# Designing a minibinder for a DUF309 domain-containing protein

The target is a DUF309 domain-containing protein from Rhodospirillales.

Target sequence: MTALQATSPLPTLPGDVVALPARPHHPGTGSVADMALLEEVKQACPERTDPGKWRQNRTYRYGWSLFEAGFYWEAHEVWEPVWLACRPNSLEKSFLRAAIQLTNACLKDAMGKTNAARRLFDEVEGLVSELKTALGAENTSYMGVDMTRFARRES

Starting minibinder: NELKEDIDMFLKKADLSIEDLEEFIKEKKKENGKMSDKDILIEFSEKYGIFSKTFIKLQDDIIKLIKQ

In silico complex, binder last:
Amino acid sequence: MTALQATSPLPTLPGDVVALPARPHHPGTGSVADMALLEEVKQACPERTDPGKWRQNRTYRYGWSLFEAGFYWEAHEVWEPVWLACRPNSLEKSFLRAAIQLTNACLKDAMGKTNAARRLFDEVEGLVSELKTALGAENTSYMGVDMTRFARRES
Amino acid sequence: NELKEDIDMFLKKADLSIEDLEEFIKEKKKENGKMSDKDILIEFSEKYGIFSKTFIKLQDDIIKLIKQ
């Protein structure tokens, strides 16, 4: 089976996890494929999420690889420890909140739950708006990602 | 408010919402008014297979939120 590797918003770096699970997971549809892989990557998460060291955070980076390949449940999973390791009330915590909610929106959309997906994309738009305000008008990227990547995709 | 939204966000992965949690609590208290909030959360986790480290670490915060 050829792995579906979407273009990651981040440049590829040595040591990046390139393997994808055998199939994306939808809740209620059986067991999670390759849970051992996900747990290994999650255990590599730094104790603190340093937004300046996003290049060295392989757990964070793998979340984007999963997301771009359509593995929304799995991206949510690996970003959870990254989110937990953020300082309270920090910009990086708000960013991870937006990223995780984006996975939820995309997951609902992939499951055909269009109304739920629409509401979640509206929430993401609000979170990104708050991020843009905090970043300032001239700063369109954070932790290696352009904020336009959070925009709802046309289908 | 932010905590409630974060809990809802993490429940979405399991195809659940904060409203589902709130309804579960209401029904459990109606069935057994002496059941502790912690025991109710344990039953919720077991029923829906939620053994995420995130949910466990947030358990005390969830209990605090419910009591407001």

All structures and binding changes here are computed from modelled interfaces, not measured.

## 1. Glu2His + Asp15Ala

What does Glu2His + Asp15Ala do to the starting binder? It is predicted to diminish binding, and the starting design stays. Both acidic loop residues make salt bridges with the target: Glu2 with Arg97, Asp15 with Lys108 and Lys113. His2 still touches Arg97 and Ala15 grazes Lys108, but all three bridges disappear, a likely cause of the decline.

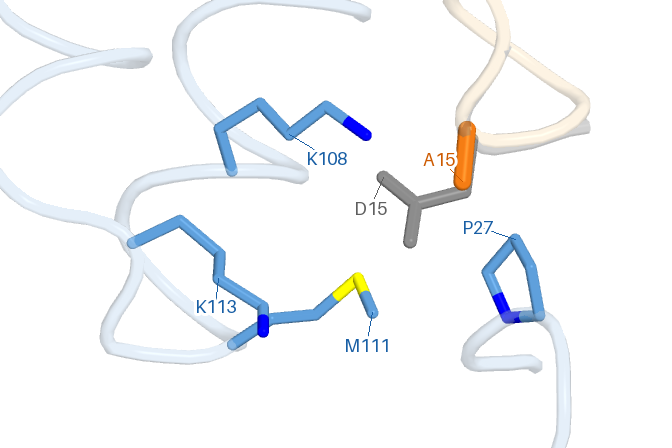
Asp15Ala near target Pro27, Lys108 and Lys113, with the old side chain gray, the new one orange and target residues blue. Throughout, dashed lines are the polar contacts of just the one model drawn; the discussion ignores those that don't recur across predictions.

## 2. Lys12Glu + Thr54Ser

How does Lys12Glu + Thr54Ser compare? Predicted affinity is essentially unchanged, and neither mutation is kept. In helix 1, Glu12 gains salt bridges to target Lys108 and Arg119. In helix 4, Ser54 lacks threonine's hydrogen bond to target Glu80, and the binder's Glu2 also loses its bridge. Gains and losses may cancel.

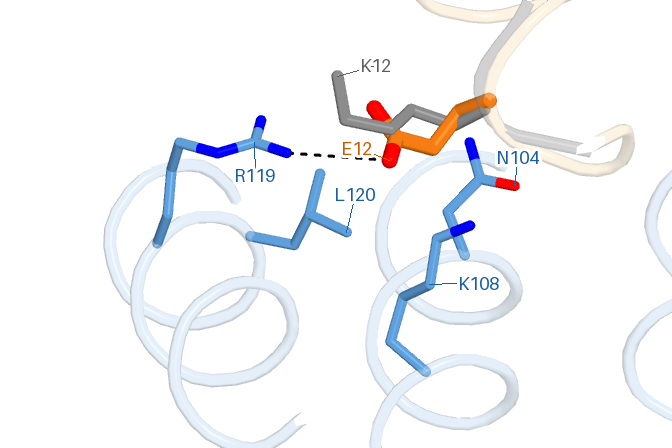
Lys12Glu with target Asn104, Lys108, Arg119 and Leu120.

## 3. Asn1Ser + Ser45Leu + Thr54Val

What about Asn1Ser + Ser45Leu + Thr54Val? Predicted affinity rises sharply, making this the best design so far. Positions 1 and 45 make no lasting target contact before or after. Val54 swaps a hydroxyl for a methyl, giving up the hydrogen bond while still resting against target Glu80 and Leu84. The binder's Phe10 and Leu58 now reach target Ile100 and Trp83, respectively. Better nonpolar packing is plausible, though no single mutation can be credited.

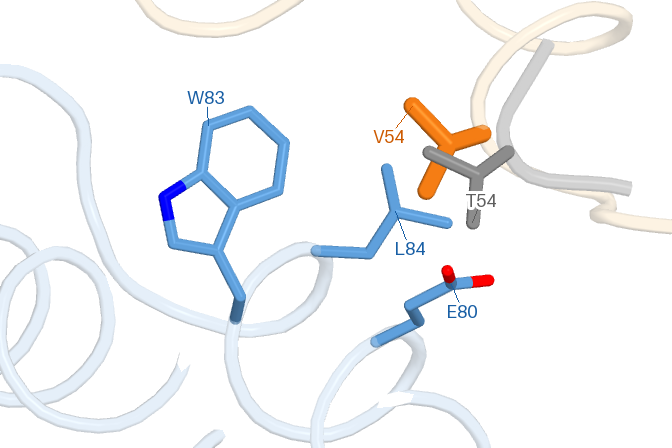
Thr54Val with target Glu80, Trp83 and Leu84.

## 4. Phe10Leu + Leu41Phe

Where does Phe10Leu + Leu41Phe lead? The variant outperforms in silico, and both mutations carry forward. Leu10, in helix 1, stays against target Glu80 and Trp83, loses Ile100 and gains a backbone hydrogen bond with His76. Position 41, in helix 3, remains off the interface. The smaller leucine may let helix 1 settle better, since the binder's Lys12 and Lys13 also gain contacts.

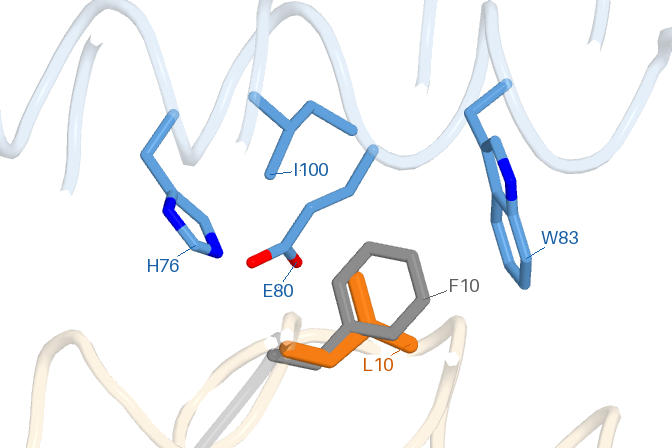
Phe10Leu with target His76, Glu80, Trp83 and Ile100.

## 5. Lys12Phe + Phe51Lys + Val54Ser

What follows from Lys12Phe + Phe51Lys + Val54Ser? Predicted affinity falls steeply, so the variant is dropped. Phe12 preserves lysine's contacts, and loop position 51 loses only a glancing touch on target Met35. Ser54 hydrogen-bonds to target Glu80 but abandons valine's packing against Glu80, Pro81 and Leu84, the most visible loss.

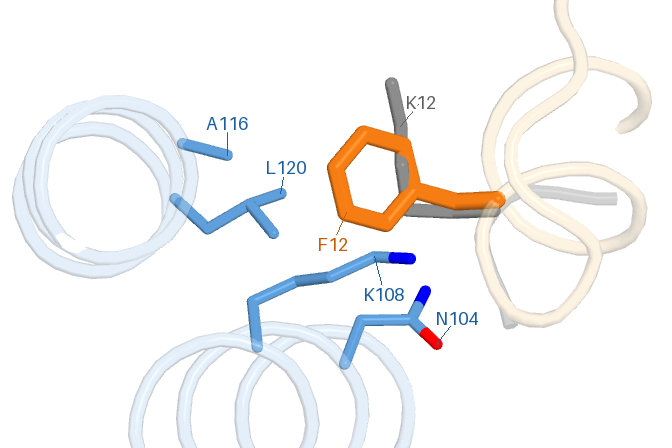
Lys12Phe with target Asn104, Lys108, Ala116 and Leu120.

## 6. Leu10Phe + Val54Ser

How does Leu10Phe + Val54Ser fare? It underperforms greatly in silico and is set aside. The model cannot place the binder reliably, so the new contacts are unknown. Earlier designs accommodate Phe10, which casts suspicion on Ser54 or the combination.

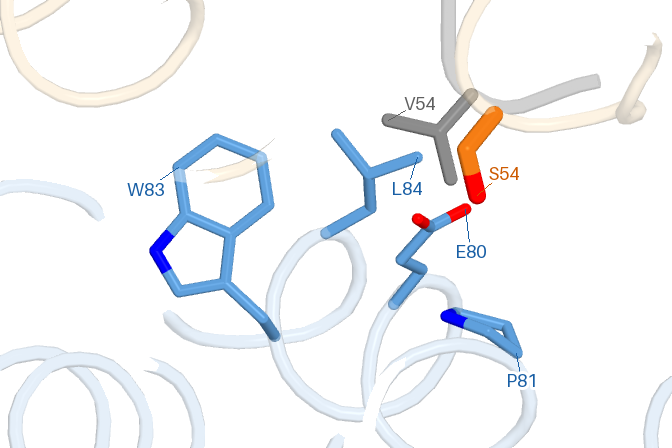
Val54Ser with target Glu80, Pro81, Trp83 and Leu84.

## 7. Lys4Glu + Phe51Lys + Val54Ser

And Lys4Glu + Phe51Lys + Val54Ser? Predicted affinity is lower, and none is kept. Position 4, in helix 1, holds no target contact either way, and Lys51 has none. Ser54 again trades packing for a hydrogen bond to target Glu80, apparently a poor exchange.

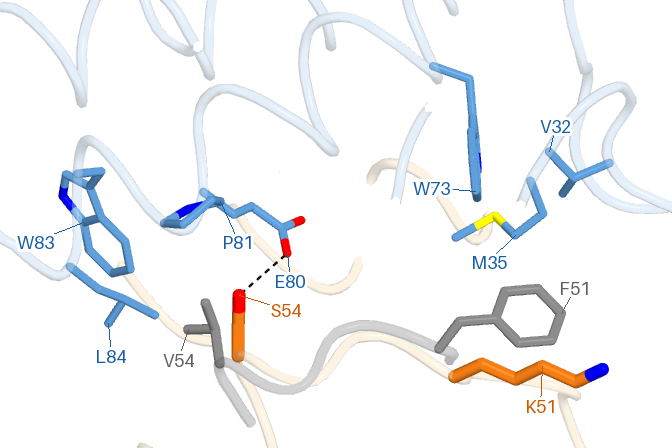
Val54Ser + Phe51Lys with target Met35, Glu80, Pro81 and Leu84.

## 8. Lys12Val + Val54Glu

What happens with Lys12Val + Val54Glu? It is predicted to diminish binding greatly and is discarded. The shorter Val12 no longer reaches target Leu120. Glu54 retains the packing and forms a salt bridge with target Lys42, but sits near Glu77 and Glu80, where repulsion probably outweighs that gain.

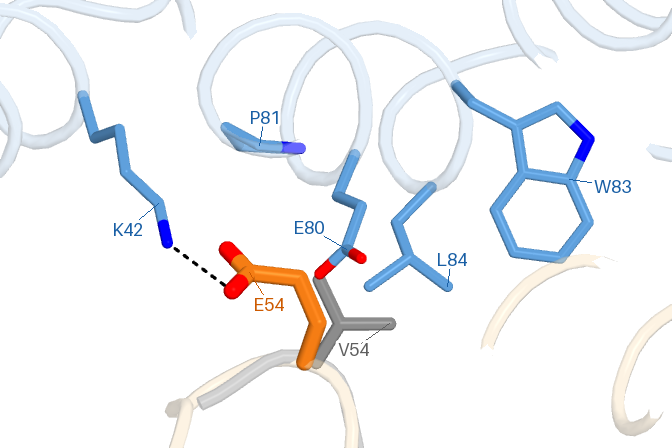
Val54Glu with target Lys42, Glu80, Pro81 and Leu84.

## 9. Leu10Lys + Lys12Ile + Lys57Arg

What should we expect of Leu10Lys + Lys12Ile + Lys57Arg? Predicted affinity falls a long way, and the best design so far stands. No dependable complex emerges. The original Lys57, in helix 4, leans on target Leu84, while Leu10 covers Trp83. Burying a charge at position 10 could be costly, but the three effects cannot be separated.

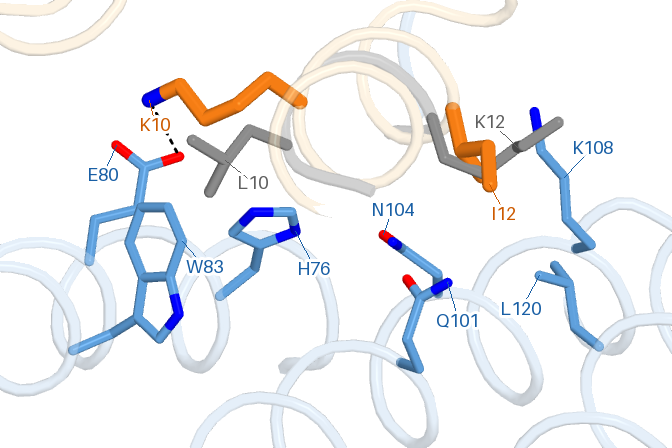
Lys12Ile + Leu10Lys with target Glu80, Trp83, Asn104 and Lys108.

## 10. Asp6Gly + Asp15Tyr

What does Asp6Gly + Asp15Tyr bring? Predicted affinity is much lower, so both aspartates stay. Gly6 loses the salt bridge to target Arg97, hardly touches Trp83 and may loosen helix 1. Tyr15 lies against target Pro27, Lys108 and Met111, but this packing seems unable to replace the lost charge pairs.

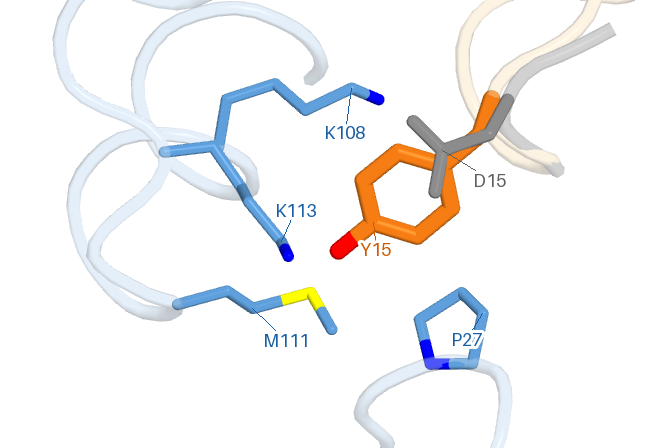
Asp15Tyr with target Pro27, Lys108, Met111 and Lys113.

## 11. Asp6Tyr + Asp15Met

How about Asp6Tyr + Asp15Met? This variant underperforms heavily in silico and is not retained. Its placement on the target is uncertain. Neither neutral side chain can form the aspartates' salt bridges with target Arg97, Lys108 and Lys113, which may explain the result.

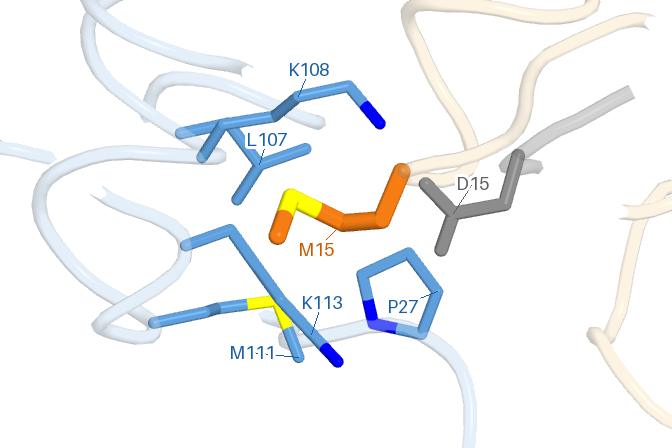
Asp15Met with target Pro27, Lys108, Met111 and Lys113.

## 12. Lys12Phe + Lys13Glu

What is the effect of Lys12Phe + Lys13Glu? Predicted affinity falls sharply, and the pair is dropped. Phe12 keeps similar packing but loses a backbone hydrogen bond with target Lys108. In the adjoining loop, Lys13 bridges to target Glu77 and Glu80. Glu13 hydrogen-bonds to target Trp73 and His76, yet faces those same two acids, probably turning attraction into repulsion.

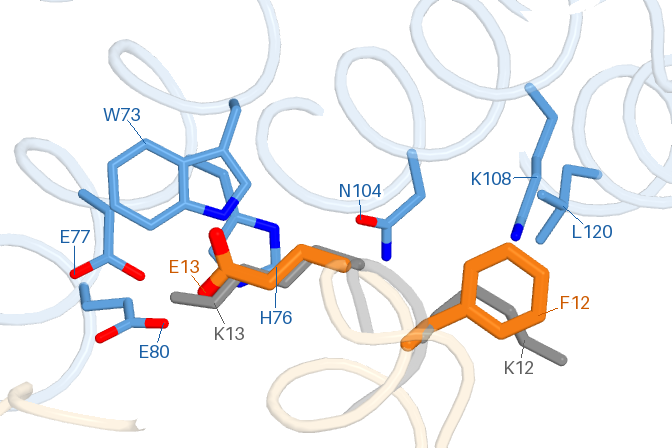
Lys13Glu + Lys12Phe with target Trp73, His76, Glu77, Glu80 and Lys108.

## 13. Glu2Trp + Asp6Tyr + Lys57Glu

Where does Glu2Trp + Asp6Tyr + Lys57Glu land? It is predicted to diminish binding severely and goes no further. Both aromatics settle on target Trp83, and both positions lose their bridges to Arg97, although the binder's Glu5 picks one up. Leu10 loses its hold on Trp83, perhaps crowded out, and Glu57 leaves target Leu84.

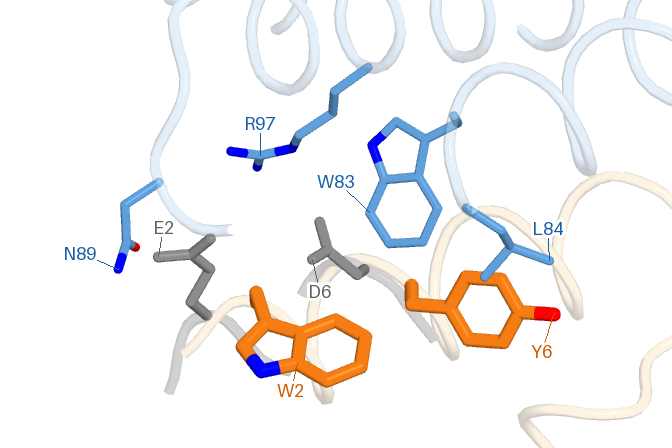
Asp6Tyr + Glu2Trp with target Trp83, Leu84, Asn89 and Arg97.

## 14. Glu2Asn + Lys12Glu

What comes of Glu2Asn + Lys12Glu? It is predicted to boost binding and becomes the best design so far. Glu12 keeps lysine's contacts and adds salt bridges to target Lys108 and Arg119, a sensible match for this basic patch. Asn2 lets go of target Arg97, which the binder's Ser1 and Glu5 now engage. Lys12Glu brought no net gain alongside Thr54Ser, so context probably matters.

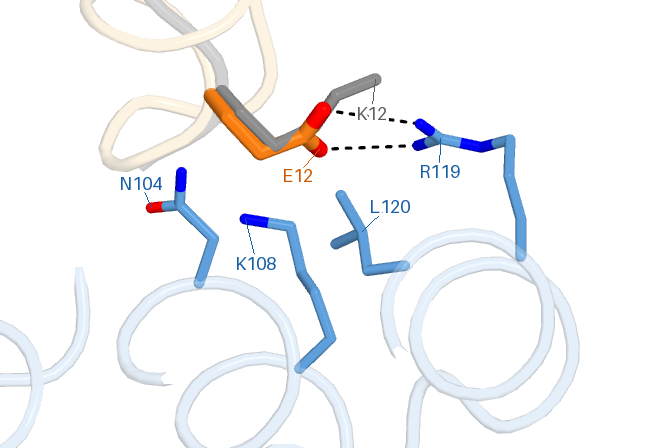
Lys12Glu with target Asn104, Lys108, Arg119 and Leu120.

## 15. Met9Arg + Leu10Arg

How does Met9Arg + Leu10Arg perform? Predicted affinity is far lower, and neither is adopted. The model finds no convincing arrangement. Met9, in helix 1, normally nestles among target Trp83, Arg97, Ile100 and Gln101, with Leu10 beside it. Two long, charged side chains probably suit this largely nonpolar spot poorly.

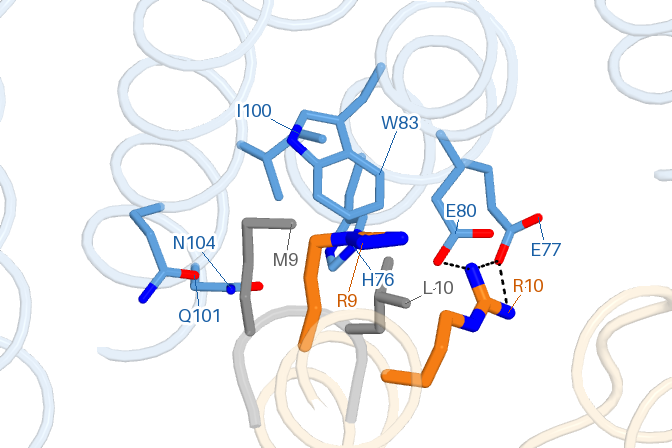
Met9Arg + Leu10Arg with target Glu80, Trp83, Ile100 and Gln101.

## 16. Ser1Asn + Val54Ser

What does Ser1Asn + Val54Ser change? Predicted affinity falls steeply, so the variant is set aside. Asn1 loses serine's hydrogen bond to target Arg97. Ser54 bonds to target Glu80 but loses Pro81 and Leu84. Every variant replacing Val54 with serine has underperformed in silico, suggesting that packing matters more here, though the mutation never appears alone.

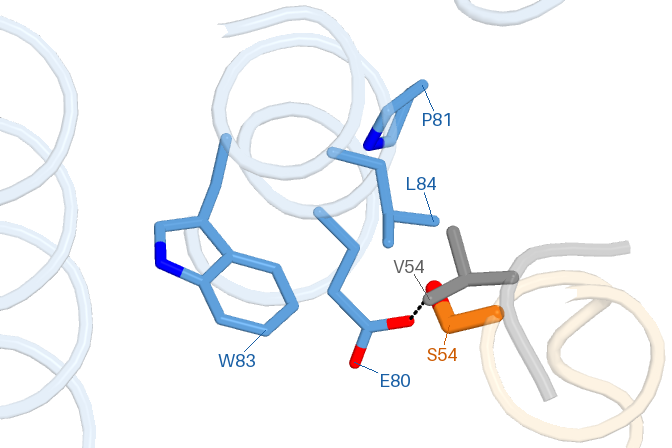
Val54Ser with target Glu80, Pro81, Trp83 and Leu84.

## 17. Asp6Tyr + Leu10His

And what of Asp6Tyr + Leu10His? It underperforms by a wide margin in silico and is not kept. With no trustworthy complex, we can only infer the cause: Tyr6 cannot form a salt bridge with target Arg97, and His10 puts a polar ring where leucine meets target Trp83.

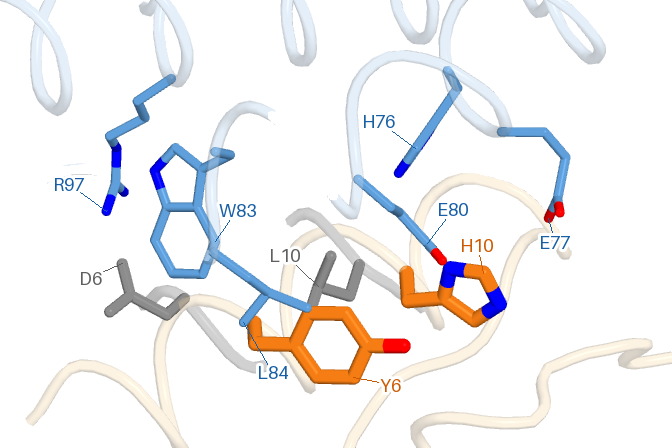
Asp6Tyr + Leu10His with target Glu80, Trp83, Leu84 and Arg97.

## 18. Leu10Ala + Lys13Arg + Leu58Gln

How does Leu10Ala + Lys13Arg + Leu58Gln compare? Predicted affinity is much lower, and the variant is dropped. Ala10 no longer reaches target Trp83, and Gln58, in helix 4, loses both Trp83 and Leu84. Arg13 keeps the bridge to target Glu77 but not Glu80. Uncovering the nonpolar patch is a likely cost.

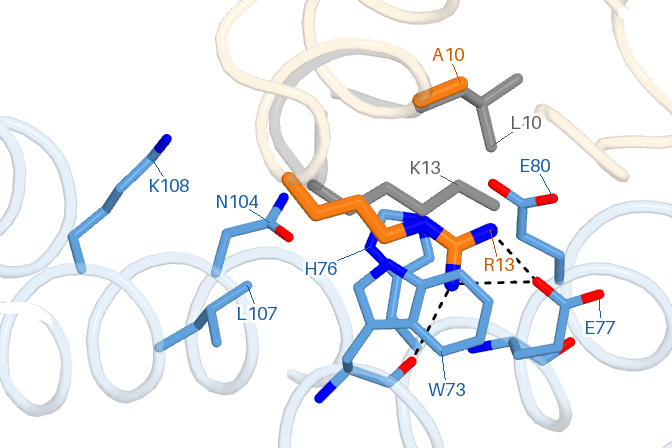
Lys13Arg + Leu10Ala with target Trp73, His76, Glu77 and Glu80.

## What this target wants from a binder

The best design overall is variant 14, whose interface is modelled with confidence and whose predicted affinity is far higher than the starting design's. It carries Asn1Ser + Glu2Asn + Phe10Leu + Lys12Glu + Leu41Phe + Ser45Leu + Thr54Val.

Final sequence: SNLKEDIDMLLEKADLSIEDLEEFIKEKKKENGKMSDKDIFIEFLEKYGIFSKVFIKLQDDIIKLIKQ

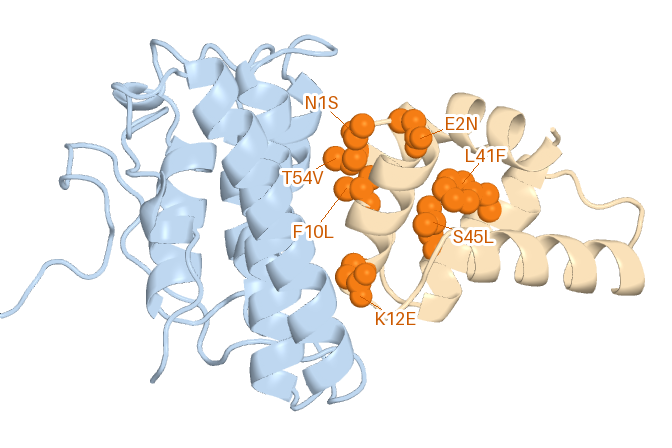
The final complex, with the target pale blue, the binder pale orange and side chains that differ from the start as orange spheres.

The predictions favor a nonpolar center, with the binder's Met9, Leu10, Val54 and Leu58 covering the target surface around Pro81, Trp83, Leu84 and Ile100. Around it, they favor matched charges: binder Asp6 for target Arg97, Lys13 for Glu77 and Glu80, Glu12 for Lys108 and Arg119, and Asp15 for Lys108 and Lys113. The acid at position 2 appears dispensable when neighbors engage Arg97.

Because mutations always come in groups, each preference is an inference. Still, the predictions argue against polar or charged side chains in the center, shrinking position 10 to alanine, acids at 13 or 54, and trading the aspartates at 6 and 15 for neutral residues.